# Designing a minibinder against a mycobacterial DUF4352 protein

The starting design is an 89-residue helical minibinder that rests mainly its first and fourth helices against the strands and loops of a DUF4352 domain-containing protein from Mycobacterium.

Target: MAQLLGKGHLAIANSFKDRGDSRKAITGQSTEDILRNDLDMQFGQFVTDDDPYKPGKMVVTLRNKSSKSASFSVDVEALDANGNRIADDTAFVEALAPGQATRKDMFVFVTSDKFDTMKKATFKVVEASKYPPMPPPVK

Starting design: MEKKDYDEVVEIVQKIKDKLEDLIDHESFPEEMEDFIEELEVNEEVKEALRELVKEFEESPKEFDPKINFYRYFDAIKEVLRKAMREEQ

Backbone model:
């Protein structure tokens, strides 16, 4: 664990230090505009399995449908049948090329007493933000 | 360190999330996070990994969007805790 954390986290920290242009969200677009024009997000179902360390998750697919590379953050809420929030989570995807898709696991840390409700939940984007991609490599 | 079940780890993740949301832009962030980490009910290897993350956050430029900073550290913290659960088997 410590080896993987050190390498992965160090790379993330170095990426922050190297991204002058990636520091701020791109303004002028609402969440609705981003979801309409730039980001295609598909929710899977919340599913459970026998893994005691990741017993529940929802797989989401995020695709950059714009003509430019971008990074995205997306806040998602899970709602019960009455519209009450059960849980929320955030996905961040870095440097998606035009047309590129990636998958992420969301809601991986929901208490087990909520699993049955999560399986029947609807999911809604609360906020989406677009960021510049990583700067190109030096040289 | 004693084995923790999944729901106990979820509660720890939530405590860390809440603390980060409270502190991410505070000048006292390093000191308050160190105090918070010391009191967590996790083993010392996990505490040290969390201390490393706080140190890396201190070294990040403050002009970064707070939401980017939150994701990167909170996402890394979740991975630390998930892997620690496996290793405590």
């Amino acid at each position: 664990m410590a080896q993987l954390l050190g390498k992965g986290h160090l790379a993330i920290a170095n990426s922050f230090k190297d991204r002058g242009d990636s520091r701020k969200a791109i303004t002028g677009q609402s969440t609705e505009d981003i979801l309409r024009n730039d980001l295609d997000m598909q929710f899977g179902q919340f599913v459970t399995d026998d893994d005691p360390y990741k017993p529940g998750k929802m797989v989401v697919t995020l695709r950059n449908k714009s003509s430019k590379s971008a990074s995205f953050s997306v806040d998602v809420e899970a709602l019960d049948a009455n519209g009450n929030r059960i849980a929320d989570d955030t996905a961040f995807v870095e440097a998606l090329a035009p047309g590129q898709a990636t998958r992420k696991d969301m809601f991986v840390f929901v208490t087990s007493d909520k699993f049955d409700t999560m399986k029947k939940a609807t999911f809604k984007v609360v906020e989406a933000s677009k960021y510049p991609p990583m700067p190109p490599p030096v040289k | 360190m004693e084995k923790k079940d999944y729901d106990e780890v979820v509660e720890i993740v939530q405590k860390i999330k809440d603390k980060l949301e409270d502190l991410i832009d505070h000048e006292s962030f390093p000191e308050e996070m160190e105090d918070f980490i010391e009191e967590l009910e996790v083993n010392e290897e996990v505490k040290e990994a969390l201390r490393e993350l706080v140190k890396e956050f201190e070294e990040s430029p403050k002009e970064f969007d707070p939401k980017i900073n939150f994701y990167r550290y909170f996402d890394a913290i979740k991975e630390v805790l998930r892997k620690a659960m496996r290793e405590e088997q």

Helix 1 lies along target residues 108–112, while helix 4 crosses target Thr90, Phe92 and Tyr131. All structures and binding outcomes here are computed, not measured. Each mutant is made from, and compared with, the best design so far, and swaps always name binder residues.

## Mutant 1

Problem: Val13 rests against target Phe109, and Glu79 grazes target Met1. What do V13T and E79Q do together?

Solution: Predicted affinity falls sharply, and no reliable pose emerges. A hydroxyl beside the phenylalanine may be unwelcome, but the two swaps cannot be separated.

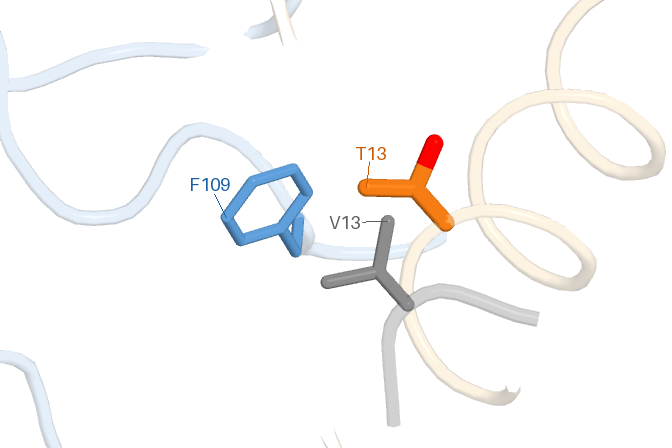
V13T near target Phe109, with the old side chain gray, the new one orange and target residues blue. These views use one predicted model apiece and draw its polar contacts as dashes; the discussion ignores those that don't recur across predictions.

## Mutant 2

Problem: Ala49, in helix 3, brushes target Leu5. How does A49D fare?

Solution: The swap is predicted to be damaging. Asp49 finds no lasting partner, and the binder shifts, drawing its Met85 and Arg86 off target Tyr53. Aspartate's poor helix propensity may contribute.

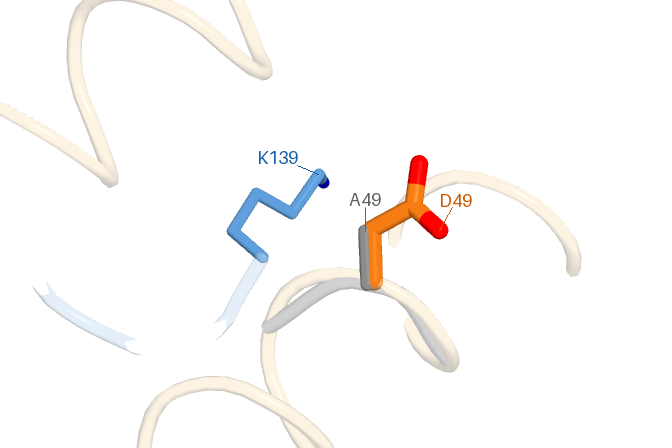
A49D near target Lys139, with the old binder overlaid on the new pose.

## Mutant 3

Problem: Glu45, in helix 3, makes no consistent contact with the target. What follows from E45L?

Solution: It is predicted to be tolerated, but is not kept. Leu45 meets target Ala2 while binder Tyr6 leaves target Phe115, so gains and losses may cancel.

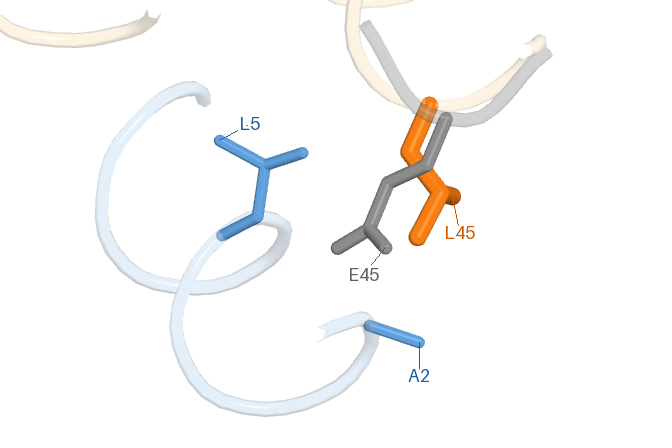
E45L near target Ala2 and Leu5, with the old binder overlaid on the new pose.

## Mutant 4

Problem: Tyr6 touches target Pro55, Phe109, Val110 and Phe115, and hydrogen-bonds to the backbone of target Val108 and Val110. What does Y6H do?

Solution: Predicted affinity rises, and Y6H is carried forward. His6 keeps target Pro55, Phe115 and the Val110 bond, adding contact with Lys54 and a backbone bond to Pro52. The smaller ring may let helix 1 settle better, since binder Val9 now reaches target Phe109.

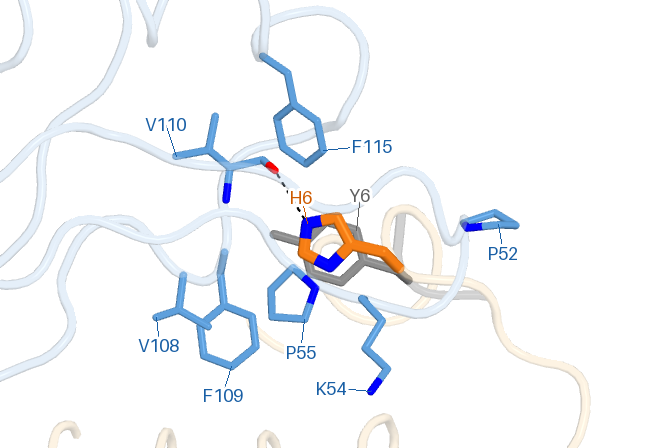
Y6H among target Pro52, Lys54, Pro55, Val110 and Phe115.

## Mutant 5

Problem: Met85, in helix 4, now has no regular partner on the target. Does M85I matter?

Solution: Predicted affinity falls. Ile85 has no partner either, yet the binder adopts a different pose. The contacts do not explain this result.

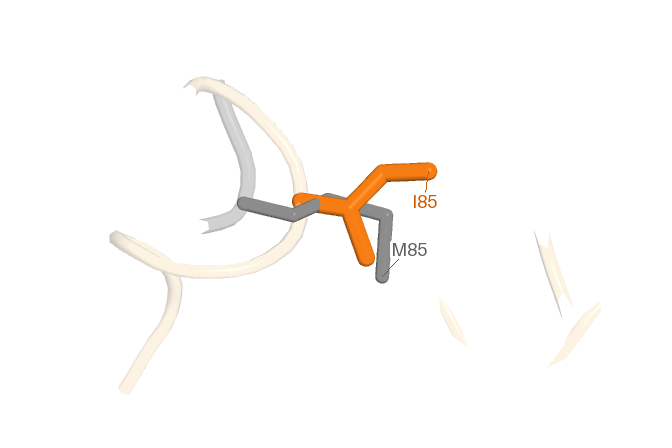
M85I, with the old binder overlaid on the new pose and no target residue close enough to draw.

## Mutant 6

Problem: Arg82 forms a salt bridge with target Asp105 and touches Val108, but sits near the like-charged target Lys57. What comes of R82Y?

Solution: This swap is predicted to be damaging. Tyr82 lies against target Tyr53 and Phe109 instead, and binder His6 loses its Pro52 bond. The salt bridge probably outweighs the nearby repulsion.

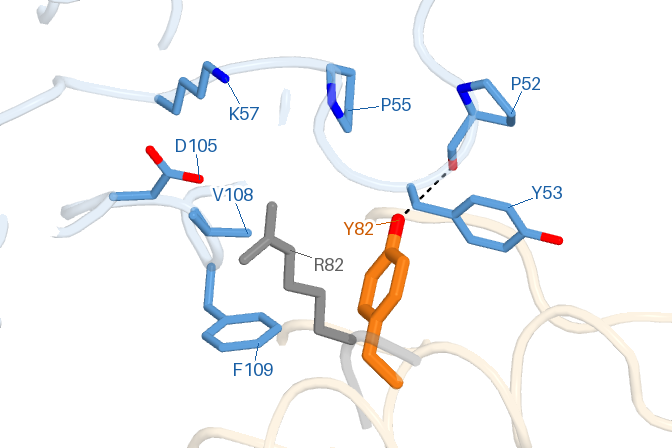
R82Y among target Tyr53, Lys57, Asp105, Val108 and Phe109.

## Mutant 7

Problem: Gln89, the binder's last residue, skims target Tyr53. What is the effect of Q89L?

Solution: Predicted affinity holds level, and the swap is left behind. Leu89 makes no persistent contact, suggesting that this terminus contributes little.

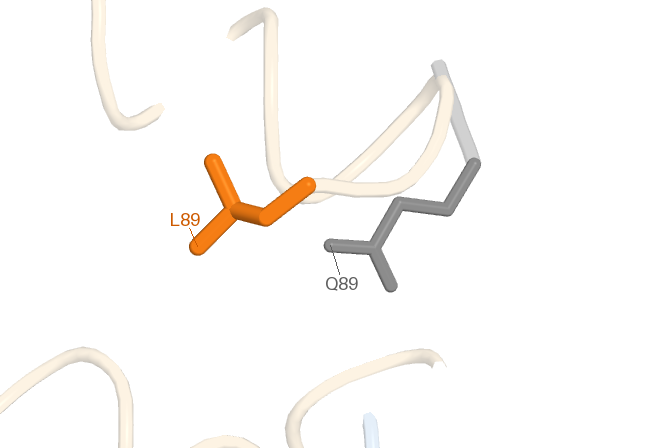
Q89L, with the old binder overlaid on the new pose and no target residue within drawing range.

## Mutant 8

Problem: Neither Glu56 nor Glu79 engages the target consistently. How do E56T and E79Y fare together?

Solution: Predicted affinity falls. Thr56 only grazes target Phe16, and Tyr79 finds no partner. The shifted pose costs binder Val9 its contact with target Phe109 and binder Tyr71 its bond to target Asp75. Those losses may matter, though either swap could be responsible.

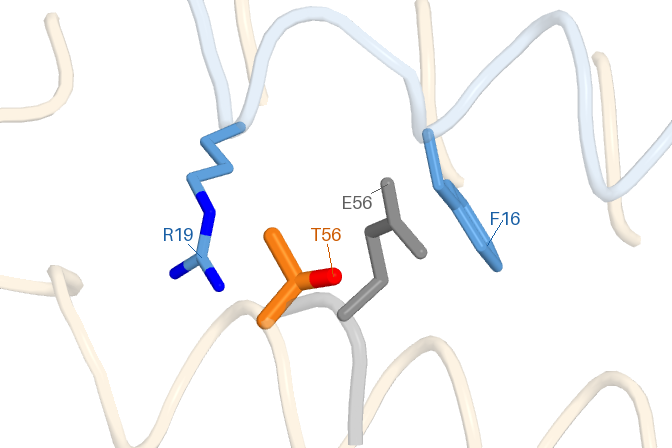
E56T near target Phe16 and Arg19, with the old binder overlaid on the new pose.

## Mutant 9

Problem: The binder's Asp75 forms a salt bridge with target Lys104. What happens with D75E?

Solution: The swap is predicted to be advantageous and is retained. Glu75 keeps the bridge, while binder Val10 gains target Val110 and binder Phe64 gains target Pro135. The extra methylene may preserve the charge pair while letting the binder seat more comfortably.

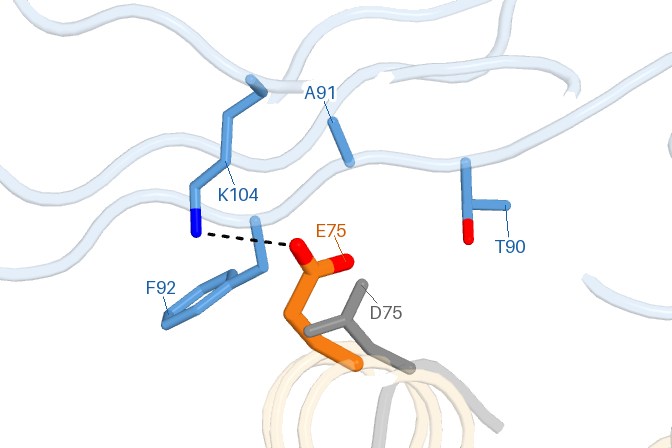
D75E beside target Thr90, Ala91, Phe92 and Lys104.

## Mutant 10

Problem: Arg82 still pairs with target Asp105, near Lys57 and Val108. How does R82L compare?

Solution: Predicted affinity falls. Leu82 touches target Tyr53, Lys54, Val108 and Phe109, but cannot form a salt bridge. As with tyrosine, added nonpolar contact seems a poor exchange for the charge pair.

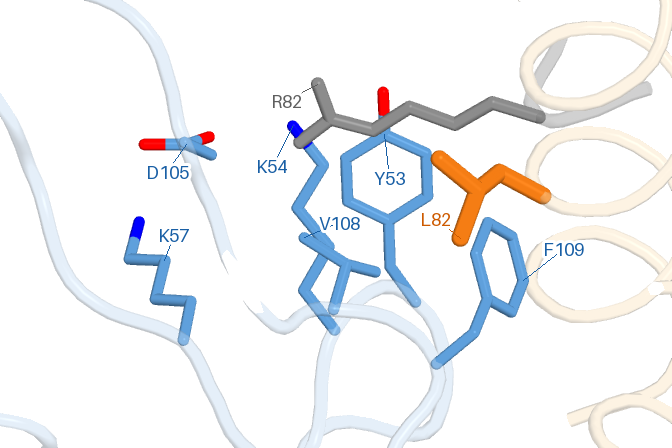
R82L among target Tyr53, Lys54, Asp105, Val108 and Phe109.

## Mutant 11

Problem: Ile68 touches target Phe92, Tyr131 and Met134. Tyr71 covers target Ser73, Thr90 and Phe92 and hydrogen-bonds to target Asp75. What do I68A and Y71F do?

Solution: The pair is predicted to be tolerated, but is not adopted. Ala68 retains only target Tyr131, while Phe71 keeps most of the ring's contacts without the hydrogen bond. Neither isoleucine's bulk nor tyrosine's hydroxyl appears essential, although the swaps could offset each other.

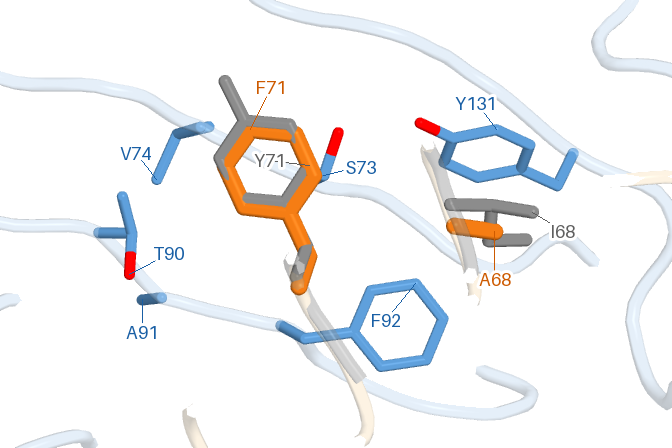
Y71F and I68A near target Ser73, Thr90, Phe92 and Tyr131, with the old binder overlaid on the new pose.

## Mutant 12

Problem: Glu63 has no stable contact, and Glu75 pairs with target Lys104. What follows from E63Y with E75L?

Solution: Predicted affinity falls steeply. Tyr63 just brushes target Arg23, and Leu75 skims target Thr90 and Phe92. The Lys104 bridge disappears, as does the one between binder Lys17 and target Asp88. Removing the acid at 75 is a plausible cause, but is not tested alone.

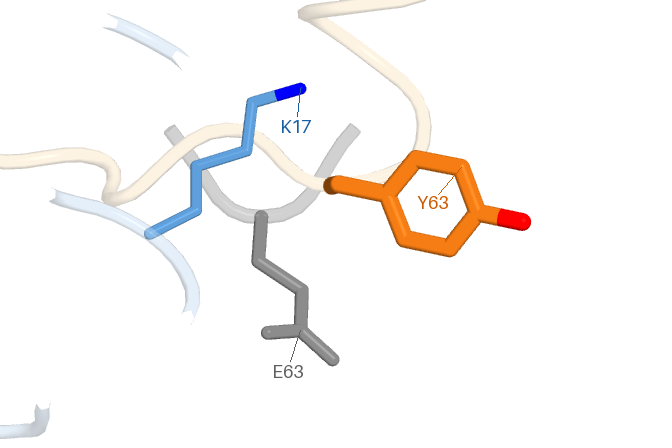
E63Y near target Lys17, with the old binder overlaid on the new pose.

## Mutant 13

Problem: Phe64 lies against target Met134 and Pro135, and Ile68 against target Phe92, Tyr131 and Met134. How do F64Y and I68Q fare?

Solution: Predicted affinity rises, and both are carried forward. Tyr64 keeps Met134 and hydrogen-bonds to the Pro135 backbone, while Gln68 still touches Phe92 and Tyr131. The new bond may help anchor this edge, but neither swap can be credited alone.

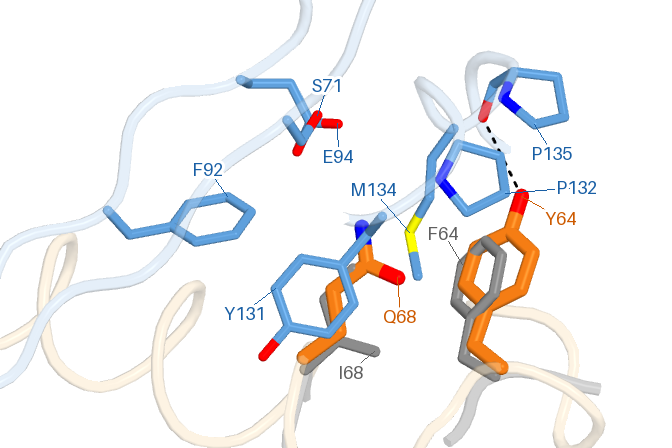
I68Q and F64Y beside target Phe92, Tyr131, Met134 and Pro135.

## Mutant 14

Problem: Phe74 only lightly touches target Thr90. What does F74R do?

Solution: It is predicted to be severely damaging. Arg74 hydrogen-bonds to Thr90 but approaches the like-charged target Arg19, and helix 1 loses contacts with target Asp88, Phe109 and Val110. Repulsion may contribute, as may the loss of a ring that could support the binder's own core.

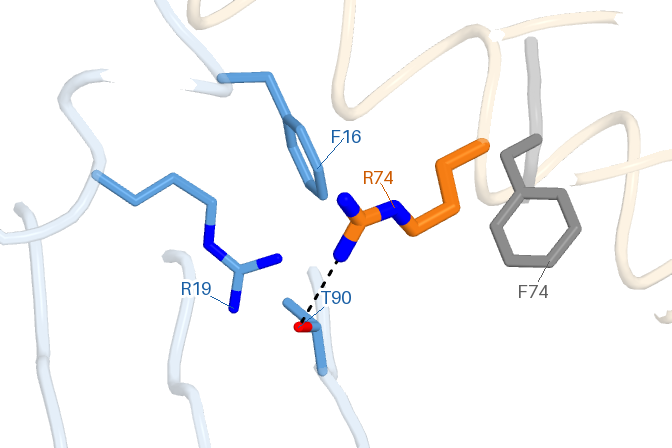
F74R near target Phe16, Arg19 and Thr90, with the old binder overlaid on the new pose.

## Mutant 15

Problem: Val13 touches target Phe109, while Tyr71 contacts target Ser73, Asp75, Thr90 and Phe92. What comes of V13T with Y71W?

Solution: Predicted affinity falls a long way. Thr13 still meets Phe109, but Trp71 loses Ser73 and Asp75 as the binder shifts. Tryptophan may be too bulky, though V13T also appears in mutant 1 and could share the blame.

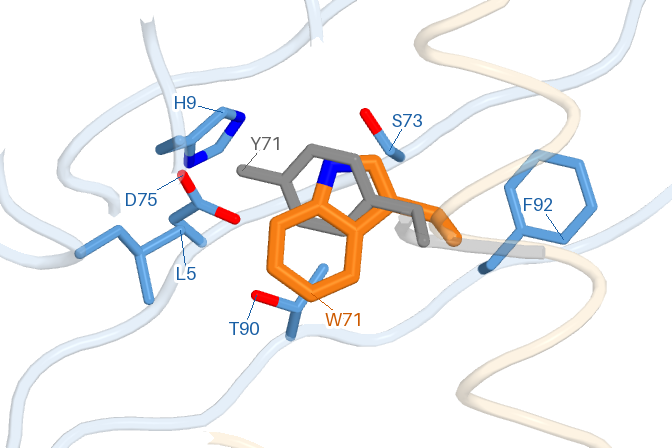
Y71W near target Ser73, Asp75, Thr90 and Phe92, with the old binder overlaid on the new pose.

## Mutant 16

Problem: Tyr71 spans target Ser73, Thr90 and Phe92 and bonds to target Asp75. What does Y71L do alone?

Solution: The swap is predicted to be highly damaging. Leu71 touches target Phe92 and Tyr131 but leaves Ser73, Asp75 and Thr90, and binder Lys67 and Lys78 lose hydrogen bonds. Given the result with phenylalanine, a flat six-membered ring is probably what this site needs.

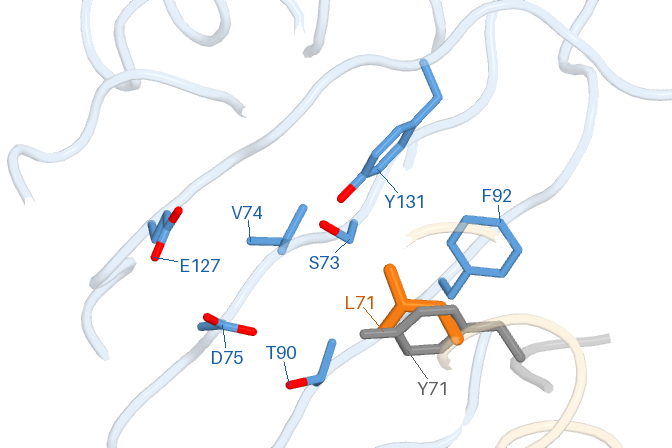
Y71L among target Ser73, Asp75, Thr90, Phe92 and Tyr131.

## What this target wants

The best design overall is mutant 13, combining Y6H, F64Y, I68Q and D75E. Its predicted affinity is far above the starting design's, and its interface is modelled with confidence.

Final design: MEKKDHDEVVEIVQKIKDKLEDLIDHESFPEEMEDFIEELEVNEEVKEALRELVKEFEESPKEYDPKQNFYRYFEAIKEVLRKAMREEQ

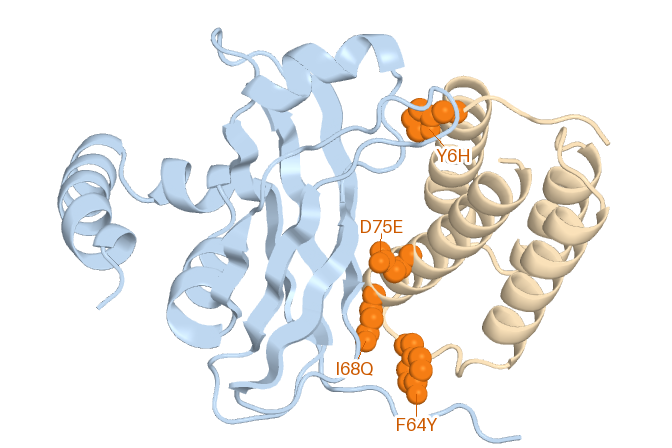
The final complex, with the target pale blue, the binder pale orange and side chains that differ from the start as orange spheres.

On helix 1, the predictions favor histidine over tyrosine at position 6, beside target Pro55 and Val110. Binder Val9, Val10 and Val13 supply small nonpolar side chains around target Phe109. Binder Asp7 bonds to target Ser112 and binder Lys17 pairs with target Asp88, though neither is varied.

On helix 4, they favor tyrosine, or possibly phenylalanine, at 71 over target Thr90 and Phe92, glutamate at 75 for target Lys104, and arginine at 82 for target Asp105. Binder Lys67, Arg72 and Lys78, also unvaried, pair with target Glu127, Glu94 and Asp89. Binder Tyr64 and Gln68 are favored as a pair near target Tyr131, Met134 and Pro135.

The predictions argue against leucine at 71, arginine at 74, tyrosine or leucine at 82, aspartate at 49 and isoleucine at 85. Threonine at 13, tryptophan at 71 and leucine at 75 are suspect, but appear only alongside other swaps. Leucine at the peripheral positions 45 and 89 brings no predicted gain.